# Nanobody design against a Sphingomonadaceae STAS domain-containing protein

Target, a STAS domain-containing protein from Sphingomonadaceae: MMRKIVLPARCDRAAAEALLPEFQAALGAGPLSVDASETRQIGQAMLQLLLSARRTGDGATITPSPALLDAARLTGLENALFEGNTV

Starting nanobody (VHH), numbered sequentially along the chain: QVQLQESGGGLVQAGGSLRLSCAASGSISSIYMSGWYRQAPGKEREFVAAISRDGRTFYADSVKGRFTISRDNAKNTVYLQMNSLKPEDTAVYYCAVSLDRARGFDYWGQGTQVTVSS

The two are predicted to dock like this:
């Protein structure tokens, strides 16, 4: 099984800070799966954490919610977050 | 409550095309966003495409340019036209809908198998 991180419904700055150690532990540990399907609110700190996960280590596949899709569109991050979502 | 039924899956050779349909029924008066996800054996569910009520479309980069999502409001049906299919597109494809921008994809279909042979 690949490593999996499940995002909470509210992904504000505090949630991003609480999850940072899990993202750091995933570096170099193989492909990472980030399940954001239940996320209903997402702030800039979490978006930057997701971008970092996509760009570093063995990459990450992100499963979005409507809230994440809207946020990615509004911030221009669609390609960065979802480009190359193949295993 | 909303019920979703996918159809149109099947076996196809690489380079081929399929059109998936997702028919919605039940309390459907205000679908905000409809989407397609897929899951291959041993892998996590992965985003494919979505279409919002105002017509904005979203695609995973791995399918952009090959897949097109569209909607027929009269039939309460969302379509996924899949062209230039590759073996890596093999998965169970799930339709999902959200009724509110502040909610996740709360309603899911049972899935339809797409198998692309080389």
């Amino acid at each position: 099984m690949m490593r999996k991180i499940v995002l909470p419904a509210r992904c504000d700055r505090a949630a991003a800070e609480a999850l940072l150690p899990e993202f750091q532990a995933a570096l170099g540990a193989g492909p990472l799966s980030v399940d954001a399907s239940e996320t209903r609110q997402i702030g800039q700190a979490m978006l930057q954490l997701l971008l970092s996960a996509r760009r570093t280590g063995d990459g990450a596949t992100i499963t979005p919610s409507p809230a994440l899709l809207d946020a990615a569109r509004l911030t221009g991050l669609e390609n960065a977050l979802f480009e190359g979502n193949t295993v | 409550q909303v019920q979703l039924q996918e159809s149109g899956g099947g076996l196809v050779q690489a380079g081929g095309s399929l059109r998936l349909s997702c028919a919605a029924s039940g309390s459907i008066s205000s679908i905000y966003m409809s989407g397609w996800y897929r899951q291959a054996p041993g892998k996590e569910r992965e985003f494919v495409a979505a279409i919002s009520r105002d017509g904005r479309t979203f695609y995973a980069d791995s399918v952009k340019g090959r897949f097109t999502i569209s909607r027929d409001n009269a039939k309460n049906t969302v379509y996924l036209q899949m062209n230039s299919l590759k073996p890596e597109d093999t998965a169970v494809y799930y339709c999902a809908v959200s009724l509110d921008r502040a909610r996740g994809f709360d309603y899911w279909g049972q899935g339809t198998q797409v198998t692309v042979s080389s």

Every structure and effect described here was computed, and none was measured.

Variant 1. Predicted annotation for S98M: affinity-reducing. The mutation replaced the small, polar Ser98 in the binder's CDR3 with a long, flexible, hydrophobic side chain. Neither the starting design nor the variant settled into a reliable position on the target, so no contact could explain the drop. The starting design remained the parent, the best design so far.

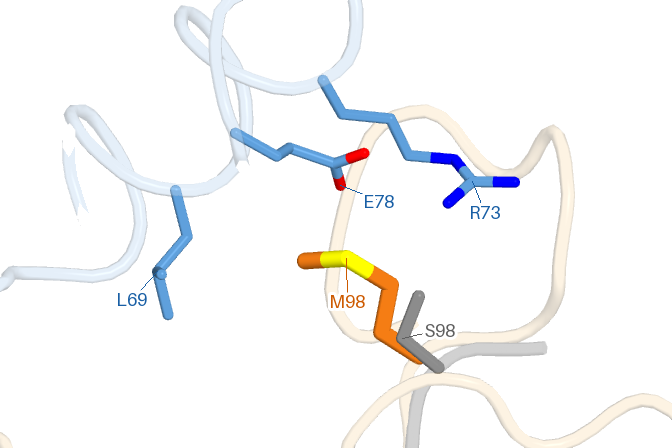
S98M near target Leu69, Arg73 and Glu78, with the old binder laid onto the new pose and the old side chain in gray, the new one in orange and target residues in blue. The close-ups each come from a single predicted structure, whose polar contacts are dashed; the description keeps to bonds found in a majority of the models.

Variant 2. F58R binding outlook, as modelled: likely negative. In the binder's CDR2, the aromatic ring of Phe58 gave way to a positively charged arginine. The placement of the binder was uncertain with either residue, which left the cause unresolved. The mutation was dropped.

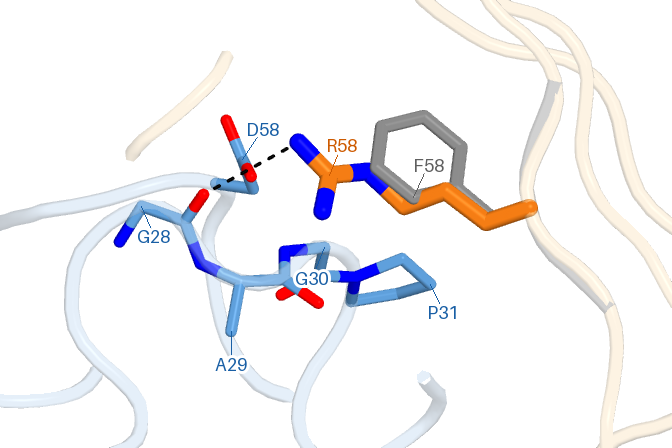
F58R near target Gly28, Ala29, Gly30, Pro31 and Asp58, with the old binder laid onto the new pose.

Variant 3. Binding to the target under A102F was predicted to be preserved. A large ring replaced the methyl group of binder Ala102 in CDR3, but the model still found no dependable way to dock the two proteins. The parent was kept.

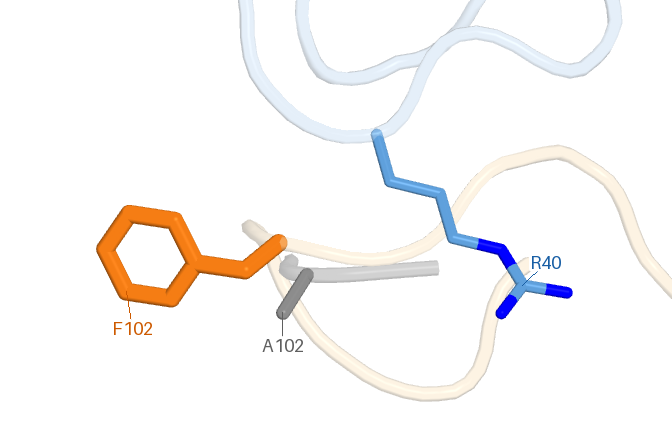
A102F shown with target Arg40.

Variant 4. On the predictions, S98L was a loss for binding. Leucine put a branched hydrophobic group at binder position 98 and, like methionine, yielded no trustworthy complex. The extra bulk may have been unwelcome, though there were no reliable contacts to check this against. Ser98 stayed.

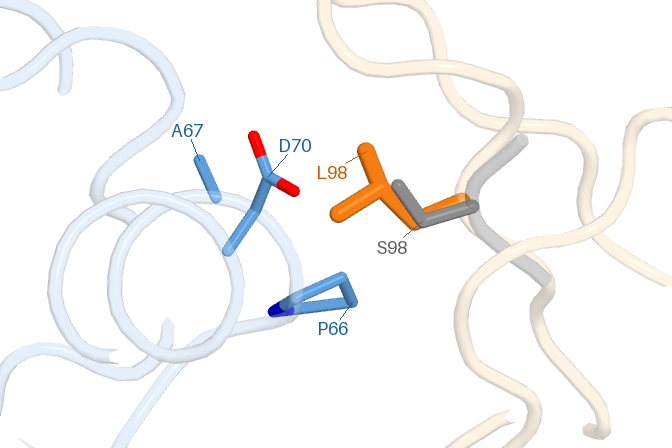
S98L near target Pro66, Ala67 and Asp70, with the old binder laid onto the new pose.

Variant 5. Predicted annotation for S98K: affinity-reducing. Lysine brought a positive charge to the same CDR3 position, and the docking remained uncertain. Methionine, leucine and lysine were all larger than serine, so size was a more plausible common cause than hydrophobicity or charge. The parent was unchanged.

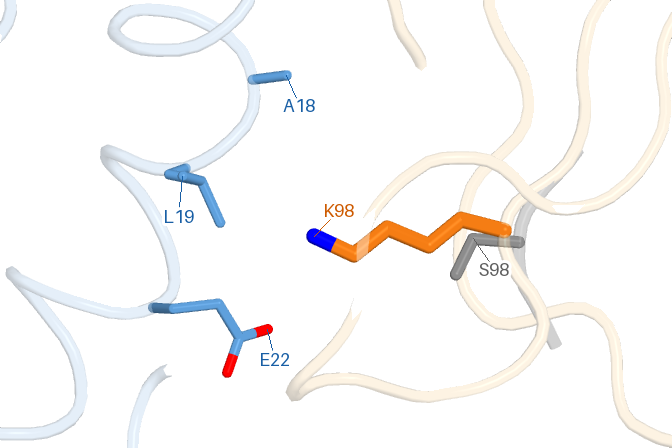
S98K near target Ala18, Leu19 and Glu22, with the old binder laid onto the new pose.

Variant 6. F58P+F105D binding outlook, as modelled: likely negative. The binder lost aromatic rings in both CDR2 and CDR3, gaining a backbone-constraining proline and an acidic aspartate. No credible binding mode emerged, and the effects of the two mutations could not be separated. Both were discarded.

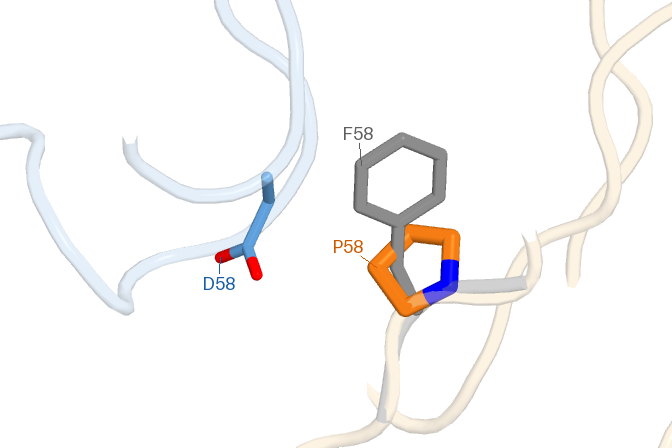
F58P near target Asp58, with the old binder laid onto the new pose.

Variant 7. Binding to the target under Y59R was predicted to be greatly improved. With tyrosine at this CDR2 position, the binder had lacked a well-defined placement. With arginine it had one, in which Arg59 grazed the target's loop residues Phe82 and Glu83. A positive side chain plausibly suited the neighborhood of the acidic Glu83, although such light contact did not account for the size of the gain. This variant became the parent.

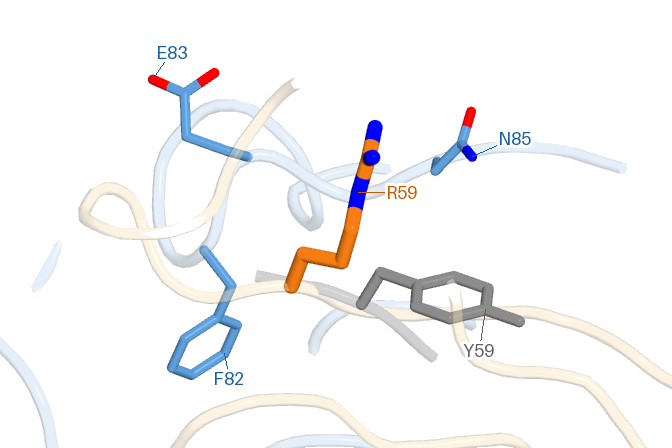
Y59R shown with target Phe82, Glu83 and Asn85.

Variant 8. On the predictions, R101A was a gain for binding. Binder Arg101 in CDR3 had only brushed target Arg40, Ala67 and Asp70, whereas alanine nestled against Ala67 on a target helix. Elsewhere, binder Arg59 gained a backbone-to-backbone hydrogen bond with target Glu83, and binder Asp61 stopped resting against that residue. Removing a long, charged side chain that made little contact may have let the binder seat more closely. R101A was carried forward alongside Y59R.

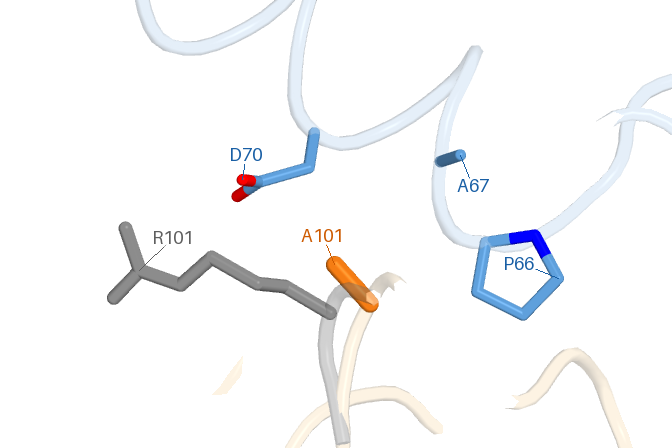
R101A shown with target Pro66, Ala67 and Asp70.

Variant 9. Predicted annotation for R59H+A102Y: strongly affinity-reducing. In the parent, binder Arg59 had engaged target Glu83 through packing, a salt bridge and the backbone hydrogen bond, while Ala102 had only skimmed target Arg40. The variant no longer docked convincingly. Histidine, shorter and mostly uncharged, was probably a poor substitute next to Glu83, in keeping with the result for tyrosine at position 59. A contribution from A102Y could not be excluded, and neither mutation was kept.

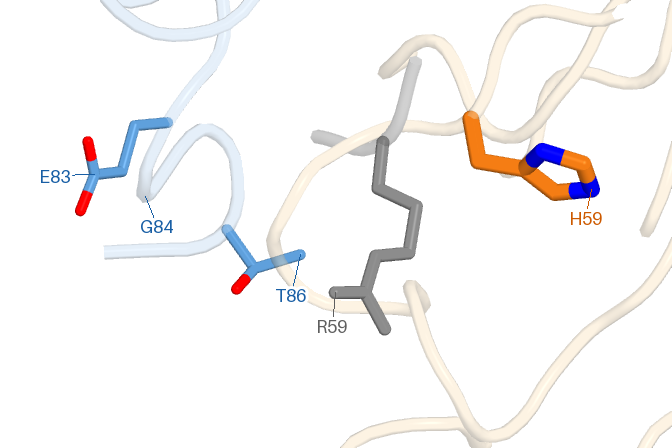
R59H shown with target Glu83, Gly84 and Thr86.

Variant 10. D54R binding outlook, as modelled: likely very negative. Binder Asp54 in CDR2 had lain against the target's helical Arg73 and formed a salt bridge with it. Arginine in its place held no stable contact with the target, and new packing between binder Met33 and target Pro66 did not compensate. The charge reversal most likely turned an attraction to Arg73 into a repulsion. Asp54 was retained.

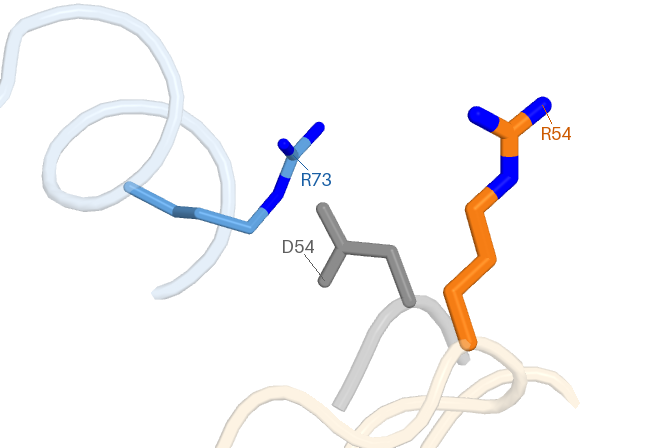
D54R shown with target Arg73.

Variant 11. Binding to the target under T57I+R103S was predicted to be impaired. Binder Thr57 in CDR2 had hydrogen-bonded to target Asn85, which isoleucine, lacking a hydroxyl, only grazed. In CDR3, Ser103 kept the backbone hydrogen bond that Arg103 had made to target Arg40. Binder Met33 gained packing with target Pro66, and binder Asp106 a salt bridge with Arg40, but Tyr32 lost its packing against target Asp70, as did Arg59 against Glu83. The missing bond to Asn85 was a plausible cause, though neither mutation was tried alone. The parent stood.

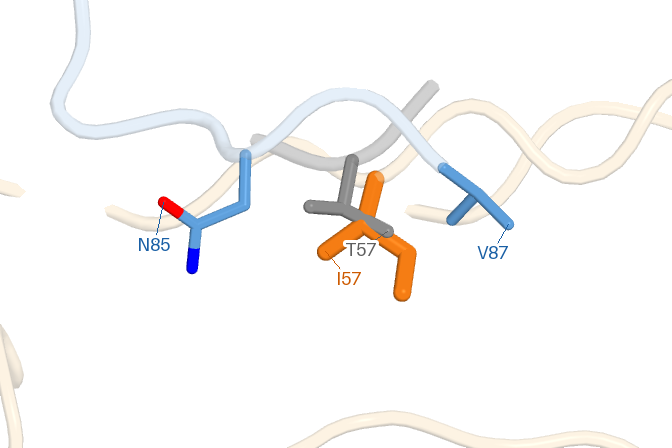
T57I shown with target Asn85 and Val87.

Variant 12. On the predictions, Y32F+F105L was a large loss for binding. Binder Tyr32 in CDR1 had hydrogen-bonded to target Asp70 and Arg73; phenylalanine still lay against Asp70 but had no hydroxyl for those bonds. In CDR3, Phe105 had covered target Pro66 and Leu69, while the smaller leucine reached only Pro66. Farther away, target Phe82 lost contact with binder Phe47, and target Glu83 lost its backbone bond with Arg59 and its packing with Lys64. Either mutation, or both, could have loosened the interface, and both were dropped.

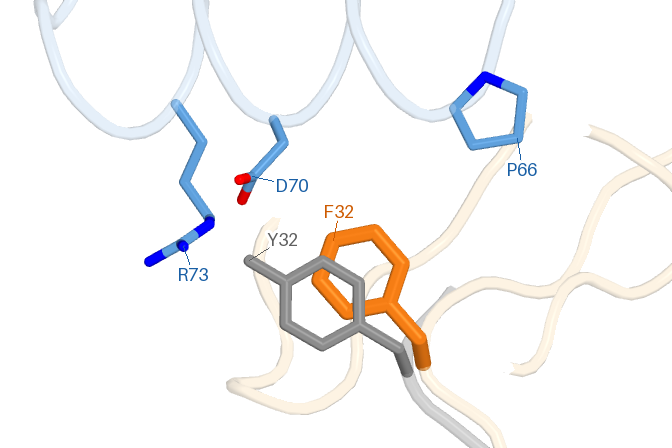
Y32F shown with target Pro66, Asp70 and Arg73.

Variant 13. Predicted annotation for R56T+F105W: affinity-enhancing. Binder Arg56 in CDR2 had rested on target Arg73 and formed a salt bridge with Glu78; threonine gave up the bridge but packed against both residues. Trp105 kept the contacts of Phe105 with target Pro66 and Leu69, and binder Met33 gained contact with target Asp70. The larger ring may have covered the hydrophobic patch better, and threonine may have relieved repulsion near Arg73. Their shares of the gain were unknown, and both entered the new parent.

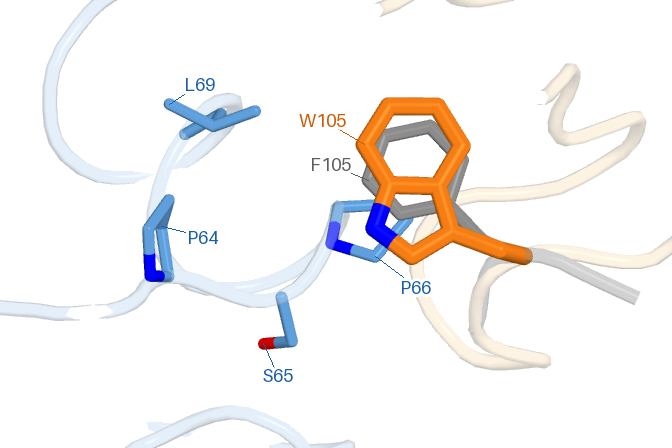
F105W shown with target Pro64, Ser65, Pro66 and Leu69.

Variant 14. A101L binding outlook, as modelled: likely neutral. In this parent, binder Ala101 sat against target Pro66 and Asp70 and made a backbone-to-backbone hydrogen bond with Ala67. Leucine kept the packing but lost the bond. Its added hydrophobic surface may have offset that loss, but with no net benefit alanine stayed.

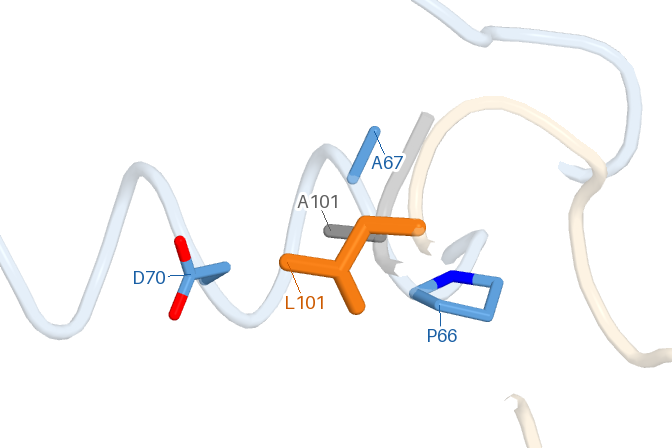
A101L shown with target Pro66, Ala67 and Asp70.

Variant 15. Binding to the target under F58A was predicted to be impaired. The ring of binder Phe58 had spanned target Leu69, Arg73, Glu78 and Phe82, of which alanine reached only Phe82. Binder Ala50 picked up contact with Leu69, but the backbone bond between binder Arg59 and target Glu83 disappeared. The ring appeared to fill the space between the target's helical surface and loop, perhaps also steadying the neighboring CDR2 backbone. Phe58 was retained.

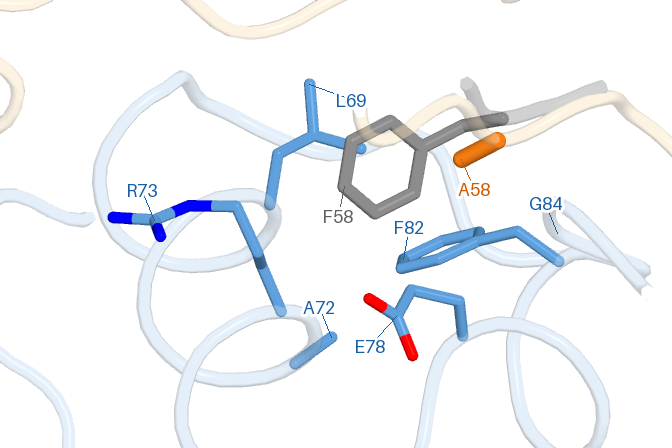
F58A shown with target Leu69, Ala72, Arg73, Glu78, Phe82 and Gly84.

Variant 16. On the predictions, A101I made little difference to binding. Like leucine, isoleucine at this binder position kept the packing against target Pro66 and Asp70 and lost the backbone bond to Ala67. The site therefore seemed to tolerate medium-sized aliphatic residues without rewarding them. The parent was kept.

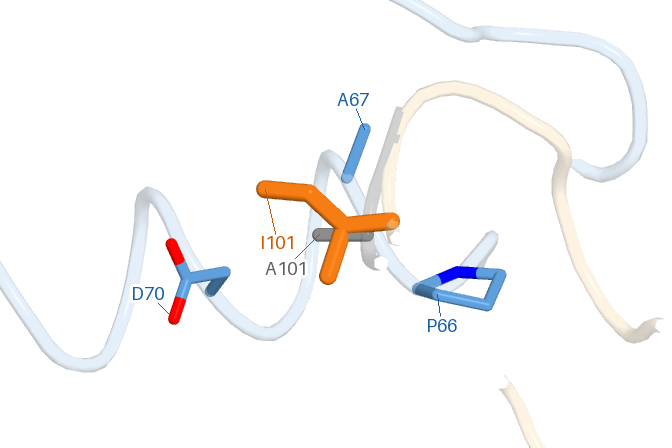
A101I shown with target Pro66, Ala67 and Asp70.

The best design overall was variant 13, which carried R56T+Y59R+R101A+F105W. It had a confidently modelled interface and was predicted to bind far better than the starting design.

Final sequence: QVQLQESGGGLVQAGGSLRLSCAASGSISSIYMSGWYRQAPGKEREFVAAISRDGTTFRADSVKGRFTISRDNAKNTVYLQMNSLKPEDTAVYYCAVSLDAARGWDYWGQGTQVTVSS

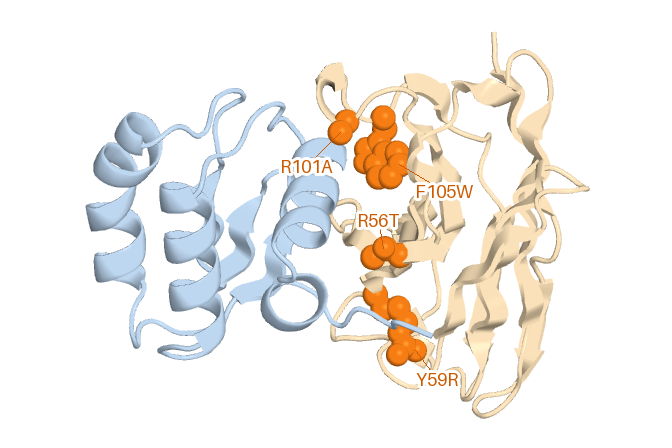
The whole final complex, with the target in pale blue, the binder in pale orange and the side chains that differ from the start as orange spheres.

The predictions favored a binder that covered the target's hydrophobic Pro64, Pro66, Leu69 and Phe82 with large side chains. Binder Phe58 and Trp105 did so together with Met33 and framework Phe47, and Phe58 had the most direct support. Close to target Pro66, small residues sufficed: serine at binder position 98, and alanine at 101, where leucine and isoleucine did about equally well.

Around this core, the models favored matched polar partners. Target Arg73 paired with the acidic Asp54, Asp70 and Arg73 with the hydroxyl of Tyr32, and Arg73 and Glu78 packed against the compact Thr56. The target loop at Glu83 and Asn85 made backbone hydrogen bonds with binder Arg59 and Thr57, and arginine was the preferred residue of those tried at 59. In the framework, Lys64, Glu44 and Asp61 formed salt bridges with target Glu83, Lys4 and Arg54, respectively, and Tyr37 bonded to the backbone of target Pro64. These framework positions were never varied, and Glu44 also lay near the like-charged target Asp35.

The predictions argued against arginine at binder positions 54 and 101, against removing the ring at 58 and, on evidence from uncertain complexes only, against larger residues at 98. Losing the hydroxyl at 32 or 57, shrinking 105 and placing histidine at 59 also looked unfavorable, though each was seen only in combination with another mutation.